Designing a minibinder against deoxyribodipyrimidine photo-lyase

Target sequence: MCRHRPFIAWTDRVRWNPAADNFLAWQQGRTGYPIVDAAMRQLNQTGWMHNRLRMIAASFLVKDLLIDWRAGERYFMSQLLDGDLAANNGGWQWAASTGTDAAPYFRIFNPTTQGKRFDPQGSFIRKWLPELADVPDNELHQPHRWAEKQQRVLDYPLPIVDHPQARLATLAAFDAAKRGAG

Starting binder, 74 residues: QLYSPAEARELTRRQALDFFEELNENPPPGQPEGFGEKVREFIRAMREIYAKYADGDDDDADDELMDAFERIFL

A model of the two together, with the target as the first chain:
Amino acid sequence: MCRHRPFIAWTDRVRWNPAADNFLAWQQGRTGYPIVDAAMRQLNQTGWMHNRLRMIAASFLVKDLLIDWRAGERYFMSQLLDGDLAANNGGWQWAASTGTDAAPYFRIFNPTTQGKRFDPQGSFIRKWLPELADVPDNELHQPHRWAEKQQRVLDYPLPIVDHPQARLATLAAFDAAKRGAG
Amino acid sequence: QLYSPAEARELTRRQALDFFEELNENPPPGQPEGFGEKVREFIRAMREIYAKYADGDDDDADDELMDAFERIFL
């Protein structure tokens, strides 16, 4: 029976970020991280997302934004066409749906690097982020770096978090929760 | 409070291993048949990958971990 509790009890002590604006940006595919944004826009428009992208987007929500994985799970279940089947009671949620239950404990992925491995030519990003039409294929994963070099401004959000800083903050939050700090 | 890159790598890898080792030792109820075997298989893969990339190369290690996770669980 799925009870929406973490697999590991001490993770209930993680002090999640209540930032509704960051959660909304993630839902809408406007985080400033192209692979995450393309994945979420595909989910929103089609009700489907490749399993690798589900892991990347879920990891970003939990490990970069430090947002409670249960909010991400509810959102994935509300948008995925196959999510209701995967959420049946007693089932293996991460094997059948999103991997979101594993995301709080899985290693923090660098979304840009993992995006480049998934979409090396940028065709997926280009399909779902039409506002990046002027960005060359090989710059699509870090479009603002290219825009800065060209002294241009893109109609695309700046990253809502700095991944290196966010990674360290989340690592510390999980470490504190595991230590049992009351 | 701040972690060096090596400390962050070690803590990150420790947290991931601890998670799956706990799943192996205390599996939640209602898991599909073969869950324990898959968890043990993934723990072995994690250890091999972390040993292969002991000196860094975190992005390559993460890519191999994602491949292993997909192969074993998805």

The site on the photo-lyase combines hydrophobic patches with basic side chains. It includes Phe7 and Ile8, a helix bearing Asn51, Arg52 and Met55, Trp94, a loop from Ala102 to Asn110, and helices carrying Thr113 to Arg117 and Arg167 to Lys178. The three-helix binder meets it mainly with its first and third helices. All structures and binding effects here are computed, not measured, and may be mistaken. Each variant is built on the best design so far, the incumbent, and compared with it.

1. Does T12E/Q15M/M66L weaken or strengthen the binder's grip? Neither: the predicted grip is essentially unchanged, and the starting design remains the incumbent. Where binder Thr12 only rests against target Arg107, glutamate adds salt bridges to Arg107 and Arg167. Binder Met15 settles against target Phe174 and Asp175, and Leu66 keeps methionine's partners. The contacts do not explain why these gains bring no net benefit.

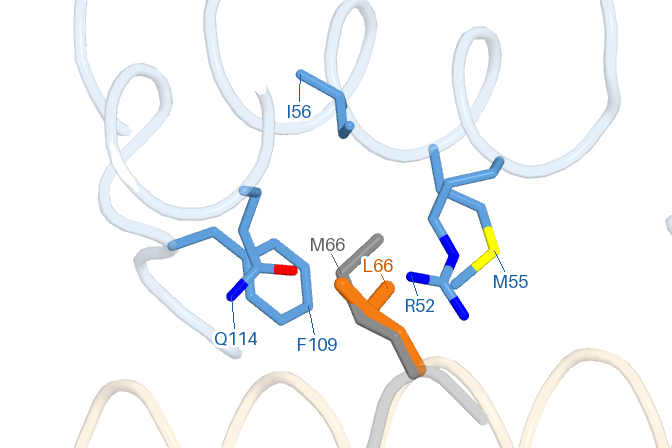
M66L beside target Arg52, Met55, Phe109 and Gln114, with the old side chain gray, the new one orange and target residues blue. In every panel, a dashed line is a polar contact in that particular model; the description keeps to bonds found in a majority of the models.

2. How does D18A/D62Y/D63I compare with the incumbent in affinity? It is predicted to fall far short, with no reliable placement on the target. In the incumbent, binder Asp18 pairs with target Lys178, Asp62 lies against Phe109, and Asp63 pairs with Arg52 and Arg117. Removing three acids from a basic site plausibly costs too much electrostatic attraction.

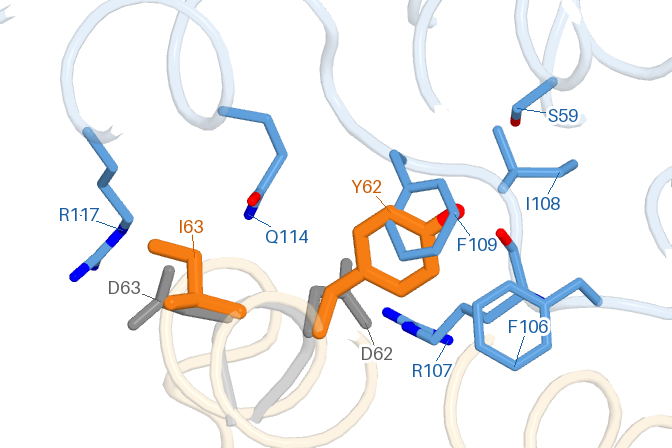
D62Y/D63I laid onto the earlier pose, near target Arg107, Phe109, Gln114 and Arg117.

3. Would L11F/E22H/E70V be expected to raise or lower binding? Lower it greatly, most likely, and no trustworthy pose emerges. Valine cannot reproduce the salt bridge from binder Glu70 to target Arg52. The other edits alter side chains touching target Leu171, Asp175 and Ile8, so the blame could lie with any of the three.

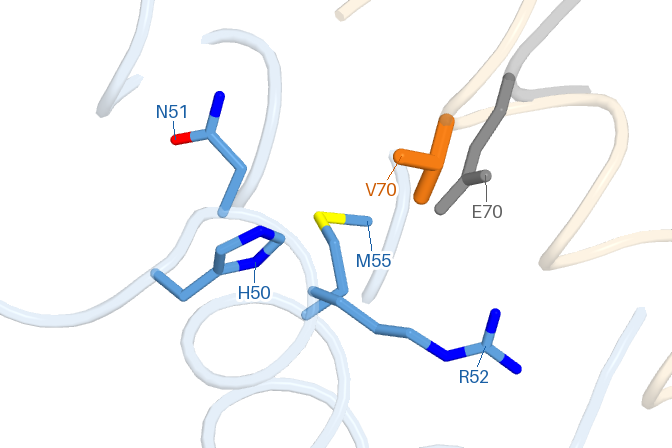
E70V among target His50, Asn51, Arg52 and Met55.

4. Does binding get worse or better with Y3K/Q31R/F42L? Far worse, by prediction, and the binder's position becomes uncertain. Binder Tyr3 had lain against target Leu171 and Ala172, and Phe42 against Phe106, while Gln31 had no lasting partner. Losing two aromatic rings while adding positive charge seems a poor match for this surface.

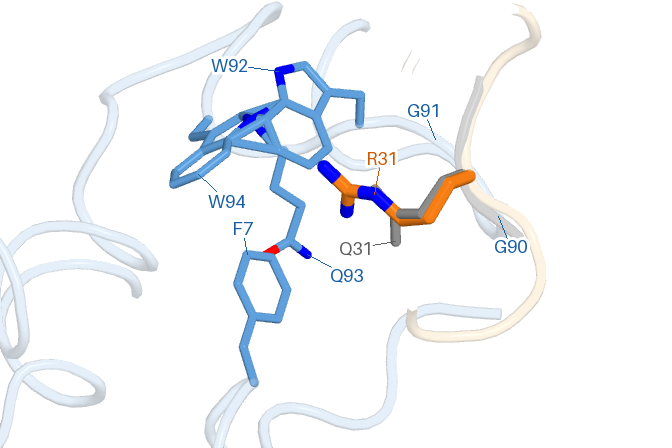
Q31R laid onto the earlier pose, near target Phe7, Trp92 and Trp94.

5. Is the A61L variant a stronger binder? No, it is predicted to be much weaker, with no dependable pose. Binder Ala61, in the third helix, makes no stable contact with the target, so the contacts offer no explanation for this result.

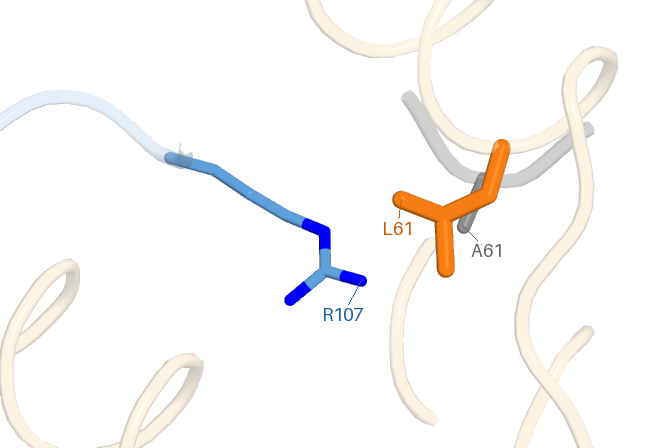
A61L laid onto the earlier pose, beside target Arg107.

6. Suppose Y3F/T12E/L74F were present. Would this become a poorer binder? No, a better one by prediction, and it becomes the incumbent. Binder Glu12 goes beyond threonine's simple contact with target Arg107, forming salt bridges to Arg107 and Arg167 and a hydrogen bond to the Ile108 backbone. Binder Phe3 stays against target Leu171 and Ala172 but gives up tyrosine's hydrogen bond to Asp175, while Phe74 touches Asn51 as leucine did. An acid between arginines makes chemical sense, but T12E also appears in the neutral first variant, so the credit belongs to the set.

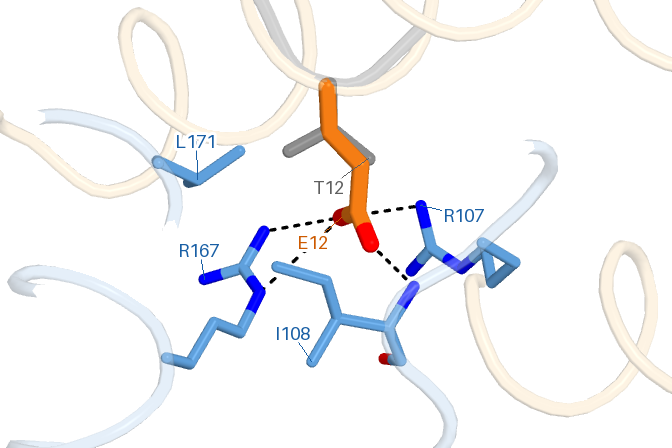
T12E among target Arg107, Ile108, Arg167 and Leu171.

7. Does Q15M by itself weaken or strengthen the grip? It weakens the modelled grip and is not kept. Binder Gln15, in the first helix, trades a hydrogen bond to the backbone of target Leu171 for methionine's contacts with Phe106, Phe174 and Asp175. Elsewhere, binder Asp63 loses its salt bridge to target Arg117, and Phe42 leaves Phe106. In this setting the losses appear to outweigh the new packing.

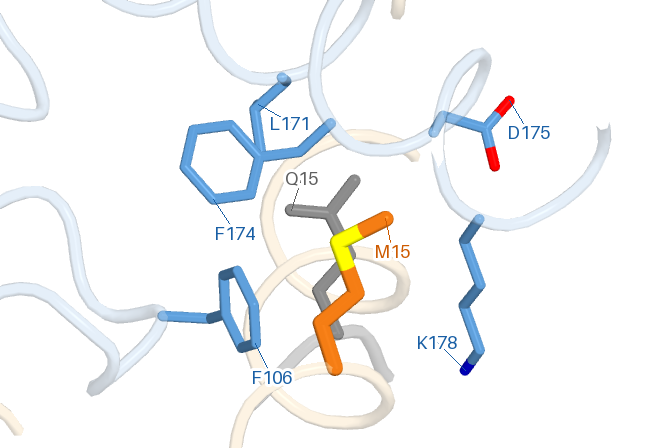
Q15M near target Phe106, Leu171, Phe174 and Asp175.

8. How does A16M/F19L/F20L compare in affinity? It falls well below the incumbent in the prediction. At binder position 19, leucine keeps target Ile8 but exchanges Phe7, Ala102 and Tyr105 for Trp10 and Phe106. Binder Met16 and Leu20 retain target Phe106 and add Arg107 and Pro104, respectively. Contacts remain plentiful, so perhaps the flat rings fit this patch better than branched side chains do.

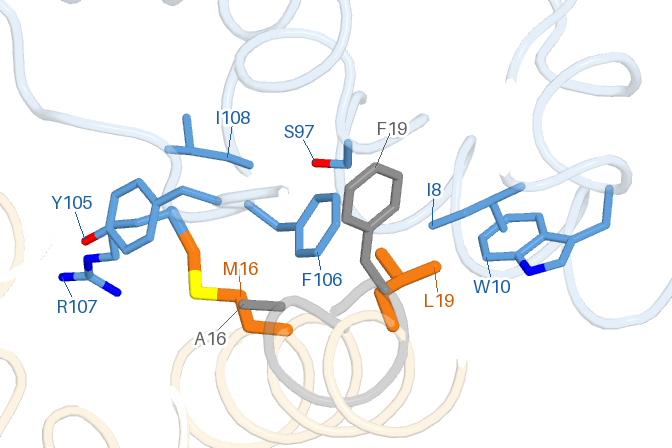
F19L and A16M near target Ile8, Trp10, Tyr105, Phe106 and Arg107.

9. Should L11I/D62E/E70D raise or lower binding? The prediction is a steep drop, conservative though the edits look. Binder Ile11 only grazes target Leu171, where leucine touched both it and Asp175. Binder Glu62 gains hydrogen bonds to target Asn110 and Gln114 but drops the salt bridge to Arg107. The shorter Asp70 still pairs with target Arg52 yet loses Met55. Length and shape seem to matter even when charge is preserved.

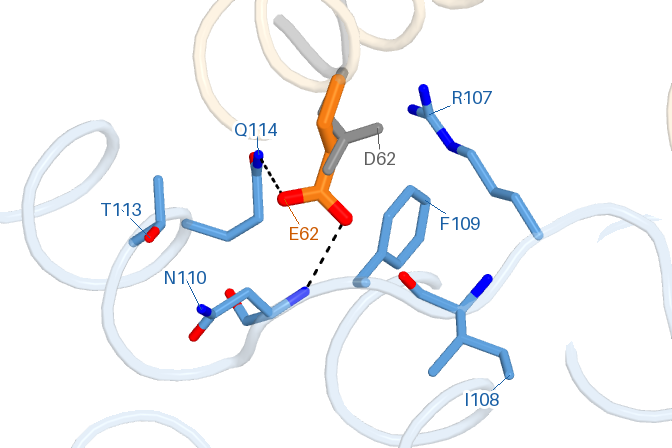
D62E near target Arg107, Phe109, Asn110 and Gln114.

10. Does binding get worse or better with D63T? Better, the calculation suggests, and this is the new incumbent. Binder Asp63, in the third helix, had a salt bridge to target Arg117, whereas threonine hydrogen-bonds to both Gln114 and Arg117. The backbone of binder Asp59 also gains a hydrogen bond to target Gln114. This edit stands alone, and a small hydroxyl group may suit the spot better than another charge in an already acidic stretch of binder.

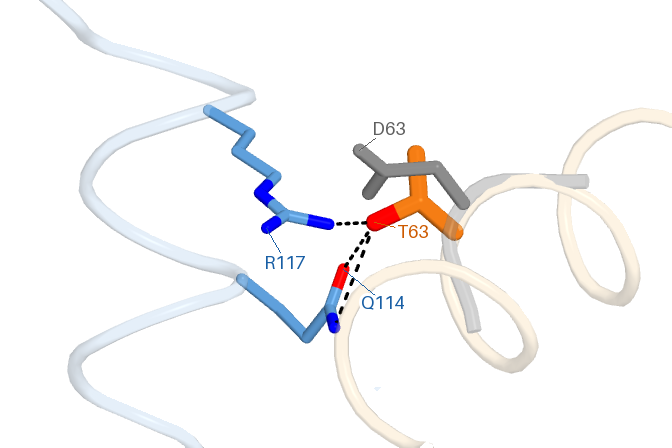
D63T beside target Gln114 and Arg117.

11. Is A8N/L11N/E70Q a stronger binder? No, its computed binding is much weaker. Neither new asparagine holds on to the target, so the contacts of binder Leu11 with target Leu171 and Asp175 vanish. Binder Gln70 touches target Asn51 instead of pairing with Arg52. The pose moves and binder Phe3 comes away from the target, plausibly because both a hydrophobic and a charged anchor are gone.

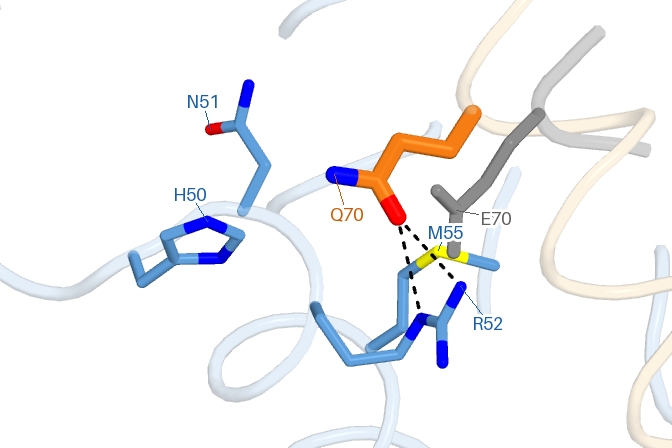
E70Q among target His50, Asn51, Arg52 and Met55.

12. With Q15I/G30S/D67Q, would this become a poorer binder? Yes, a much poorer one by prediction. Binder Ile15 touches target Trp10 but cannot make glutamine's hydrogen bond to Leu171, and the neutral Gln67 merely brushes Arg52, with which aspartate formed a salt bridge. Binder position 30 stays clear of the target, leaving the lost polar links as the likelier cause.

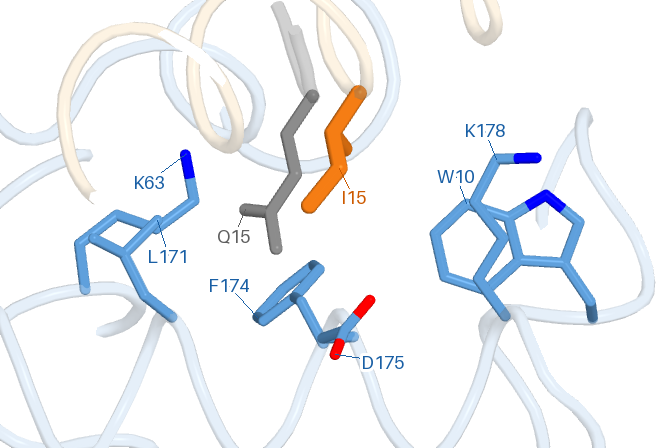
Q15I near target Trp10, Leu171, Phe174 and Asp175.

13. Does E12K/F19M/D59W weaken or strengthen the grip? It sharply weakens the predicted grip, leaving no credible pose. Lysine would put positive charge where binder Glu12 pairs with target Arg107 and Arg167. The variant also removes the binder ring touching target Ile8 and sets a bulky tryptophan where Asp59 hydrogen-bonds to Thr113. Charge repulsion is an obvious suspect, but not the only one.

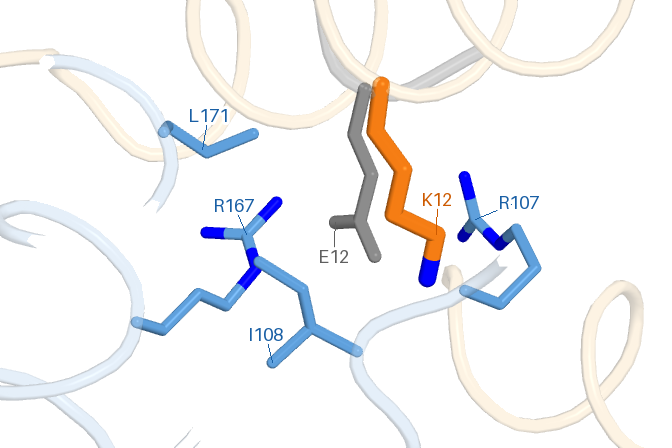
E12K laid onto the earlier pose, among target Arg107, Ile108, Arg167 and Leu171.

14. How does E12Q/F19D/E70S compare in affinity? It is predicted to trail the incumbent badly, again without a reliable pose. Neutralizing binder Glu12 and Glu70 rules out their salt bridges to target Arg107, Arg167 and Arg52. Aspartate at binder position 19 is also an unlikely partner for the hydrophobic target Ile8.

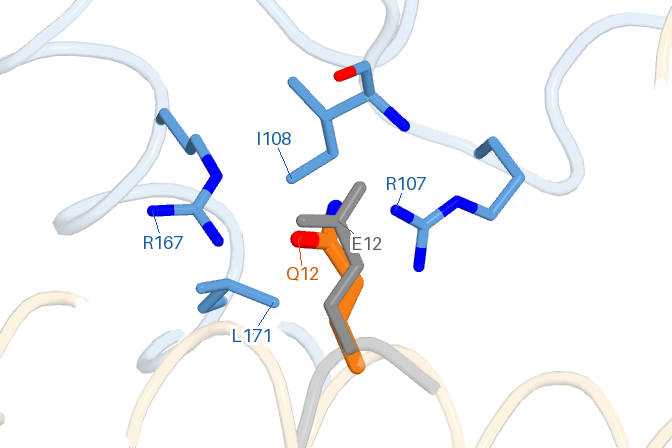
E12Q laid onto the earlier pose, among target Arg107, Ile108, Arg167 and Leu171.

15. Would F20V/L65Q/M66F be expected to raise or lower binding? Lower it substantially, most likely. Binder Val20 touches target Pro104 instead of Phe106, Gln65 loosens leucine's hold on Arg107, and Phe66 adds Ile56 to methionine's partners. The pose shifts, taking binder Phe42 and Phe69 off target Phe106 and bringing binder Arg13 close to target Arg107. That meeting of like charges may add to the cost.

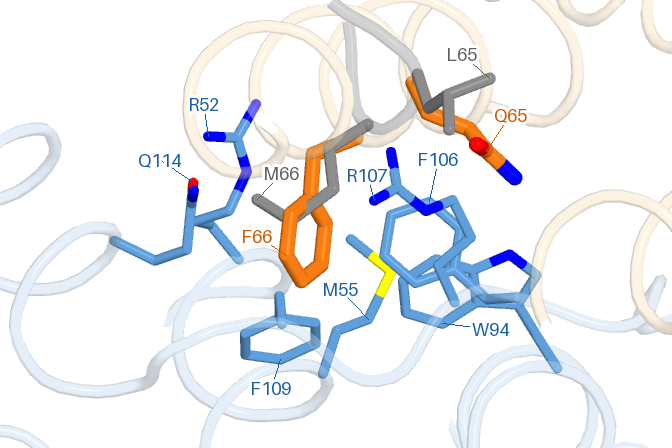
M66F and L65Q near target Arg52, Met55, Phe106, Arg107 and Phe109.

16. Does binding get worse or better with Q15M/A61L/M66L? Better, by prediction, and it takes over as incumbent. Binder Met15 again swaps a hydrogen bond for contacts with target Phe106, Phe174 and Asp175, and Leu61 just reaches Arg107. Binder Leu66 keeps methionine's partners, adding target Tyr105 and a backbone hydrogen bond to Arg52. In a shifted pose, binder Phe19 and Phe20 meet target Pro104, while Phe20 and Phe42 leave Phe106. Q15M and A61L each did harm alone in earlier designs, so the gain probably depends on the combination, the background or both.

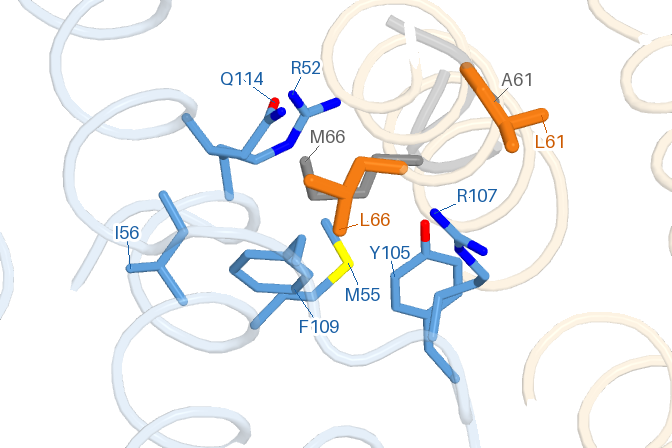
M66L and A61L near target Arg52, Met55, Tyr105, Arg107 and Phe109.

17. Is A8E/T63D/F74I a stronger binder? No, it is expected to bind far more weakly, although binder Glu8 gains a salt bridge to target Arg167. Binder Asp63 pairs with target Arg117 but forfeits threonine's hydrogen bond to Gln114, in keeping with variant 10. Binder Ile74 only skims the target where phenylalanine lay against Asn51, Met55 and Thr98. Added salt bridges apparently cannot offset these losses.

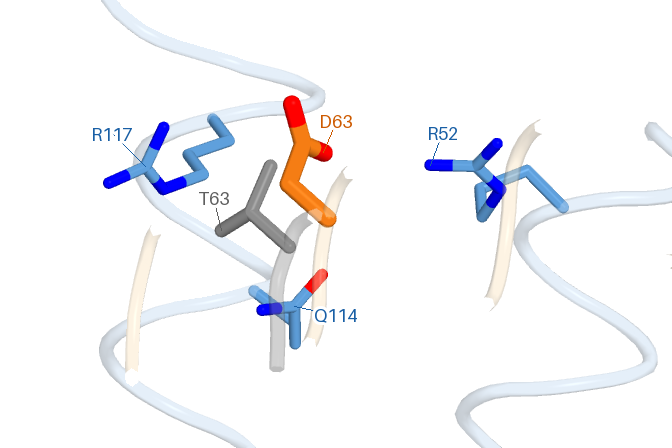
T63D near target Arg52, Gln114 and Arg117.

18. Suppose F35M/D58Q/F73W were present. Would this become a poorer binder? Yes, a poorer one in the prediction. Binder Gln58 replaces a salt bridge to target Arg107 with a hydrogen bond, and Met35 loses a faint contact with Trp94. Binder Trp73 leaves target Trp94 and only grazes Gly91 and Trp92, perhaps because the larger ring cannot sit where phenylalanine did.

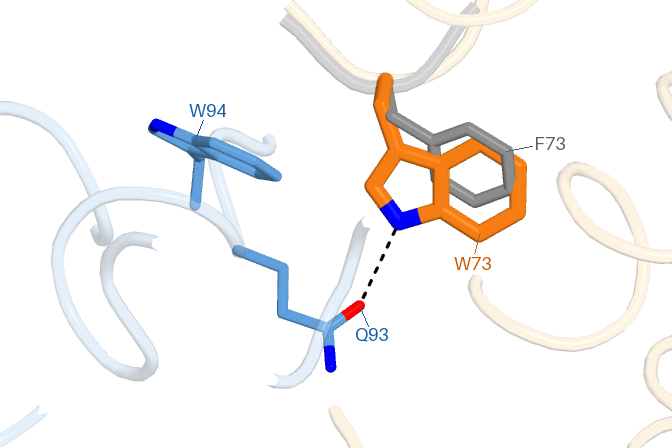
F73W beside target Gln93 and Trp94.

The best design overall is variant 16, carrying Y3F/T12E/Q15M/A61L/D63T/M66L/L74F. It is predicted to bind far better than the start, and its interface is modelled with confidence.

Final sequence: QLFSPAEARELERRMALDFFEELNENPPPGQPEGFGEKVREFIRAMREIYAKYADGDDDDLDTELLDAFERIFF

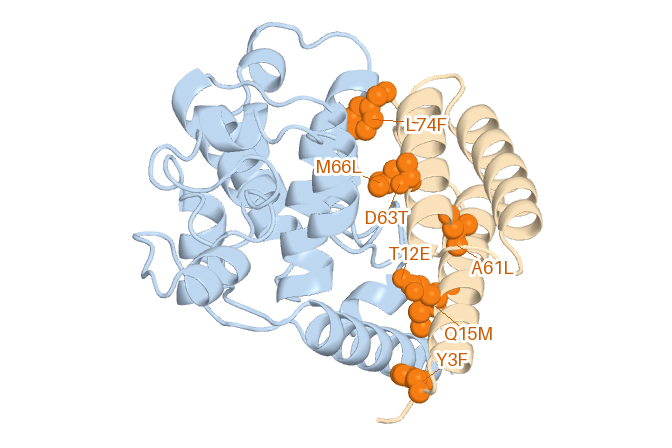
The final complex, with the target pale blue, the binder pale orange and side chains that differ from the start as orange spheres.

What does this target want from a binder? The predictions favor acids placed to meet its basic residues: binder Glu12 between target Arg107 and Arg167, Asp58 and Asp62 at Arg107, Asp67 and Glu70 at Arg52, and Asp18 at Lys178. At binder position 63 they prefer threonine, which hydrogen-bonds to target Gln114 and Arg117, and this is the only gain traced to a single edit.

They also favor well-fitted hydrophobic side chains: binder Phe3 and Leu11 along the target helix bearing Leu171 and Asp175, Phe19 and Phe20 by Pro104, Leu65 and Leu66 by Tyr105, Phe73 on Trp94, and Phe74 by Asn51 and Met55. Met15 and Leu61 are supported only together with Leu66 in the later design.

The predictions argue against neutralizing or reversing those acids, adding positive charge, changing the length of the acids at binder positions 62 and 70, and replacing the interface phenylalanines with smaller or larger side chains. Most of these warnings come from grouped edits, so they are firmer as a pattern than for any one position.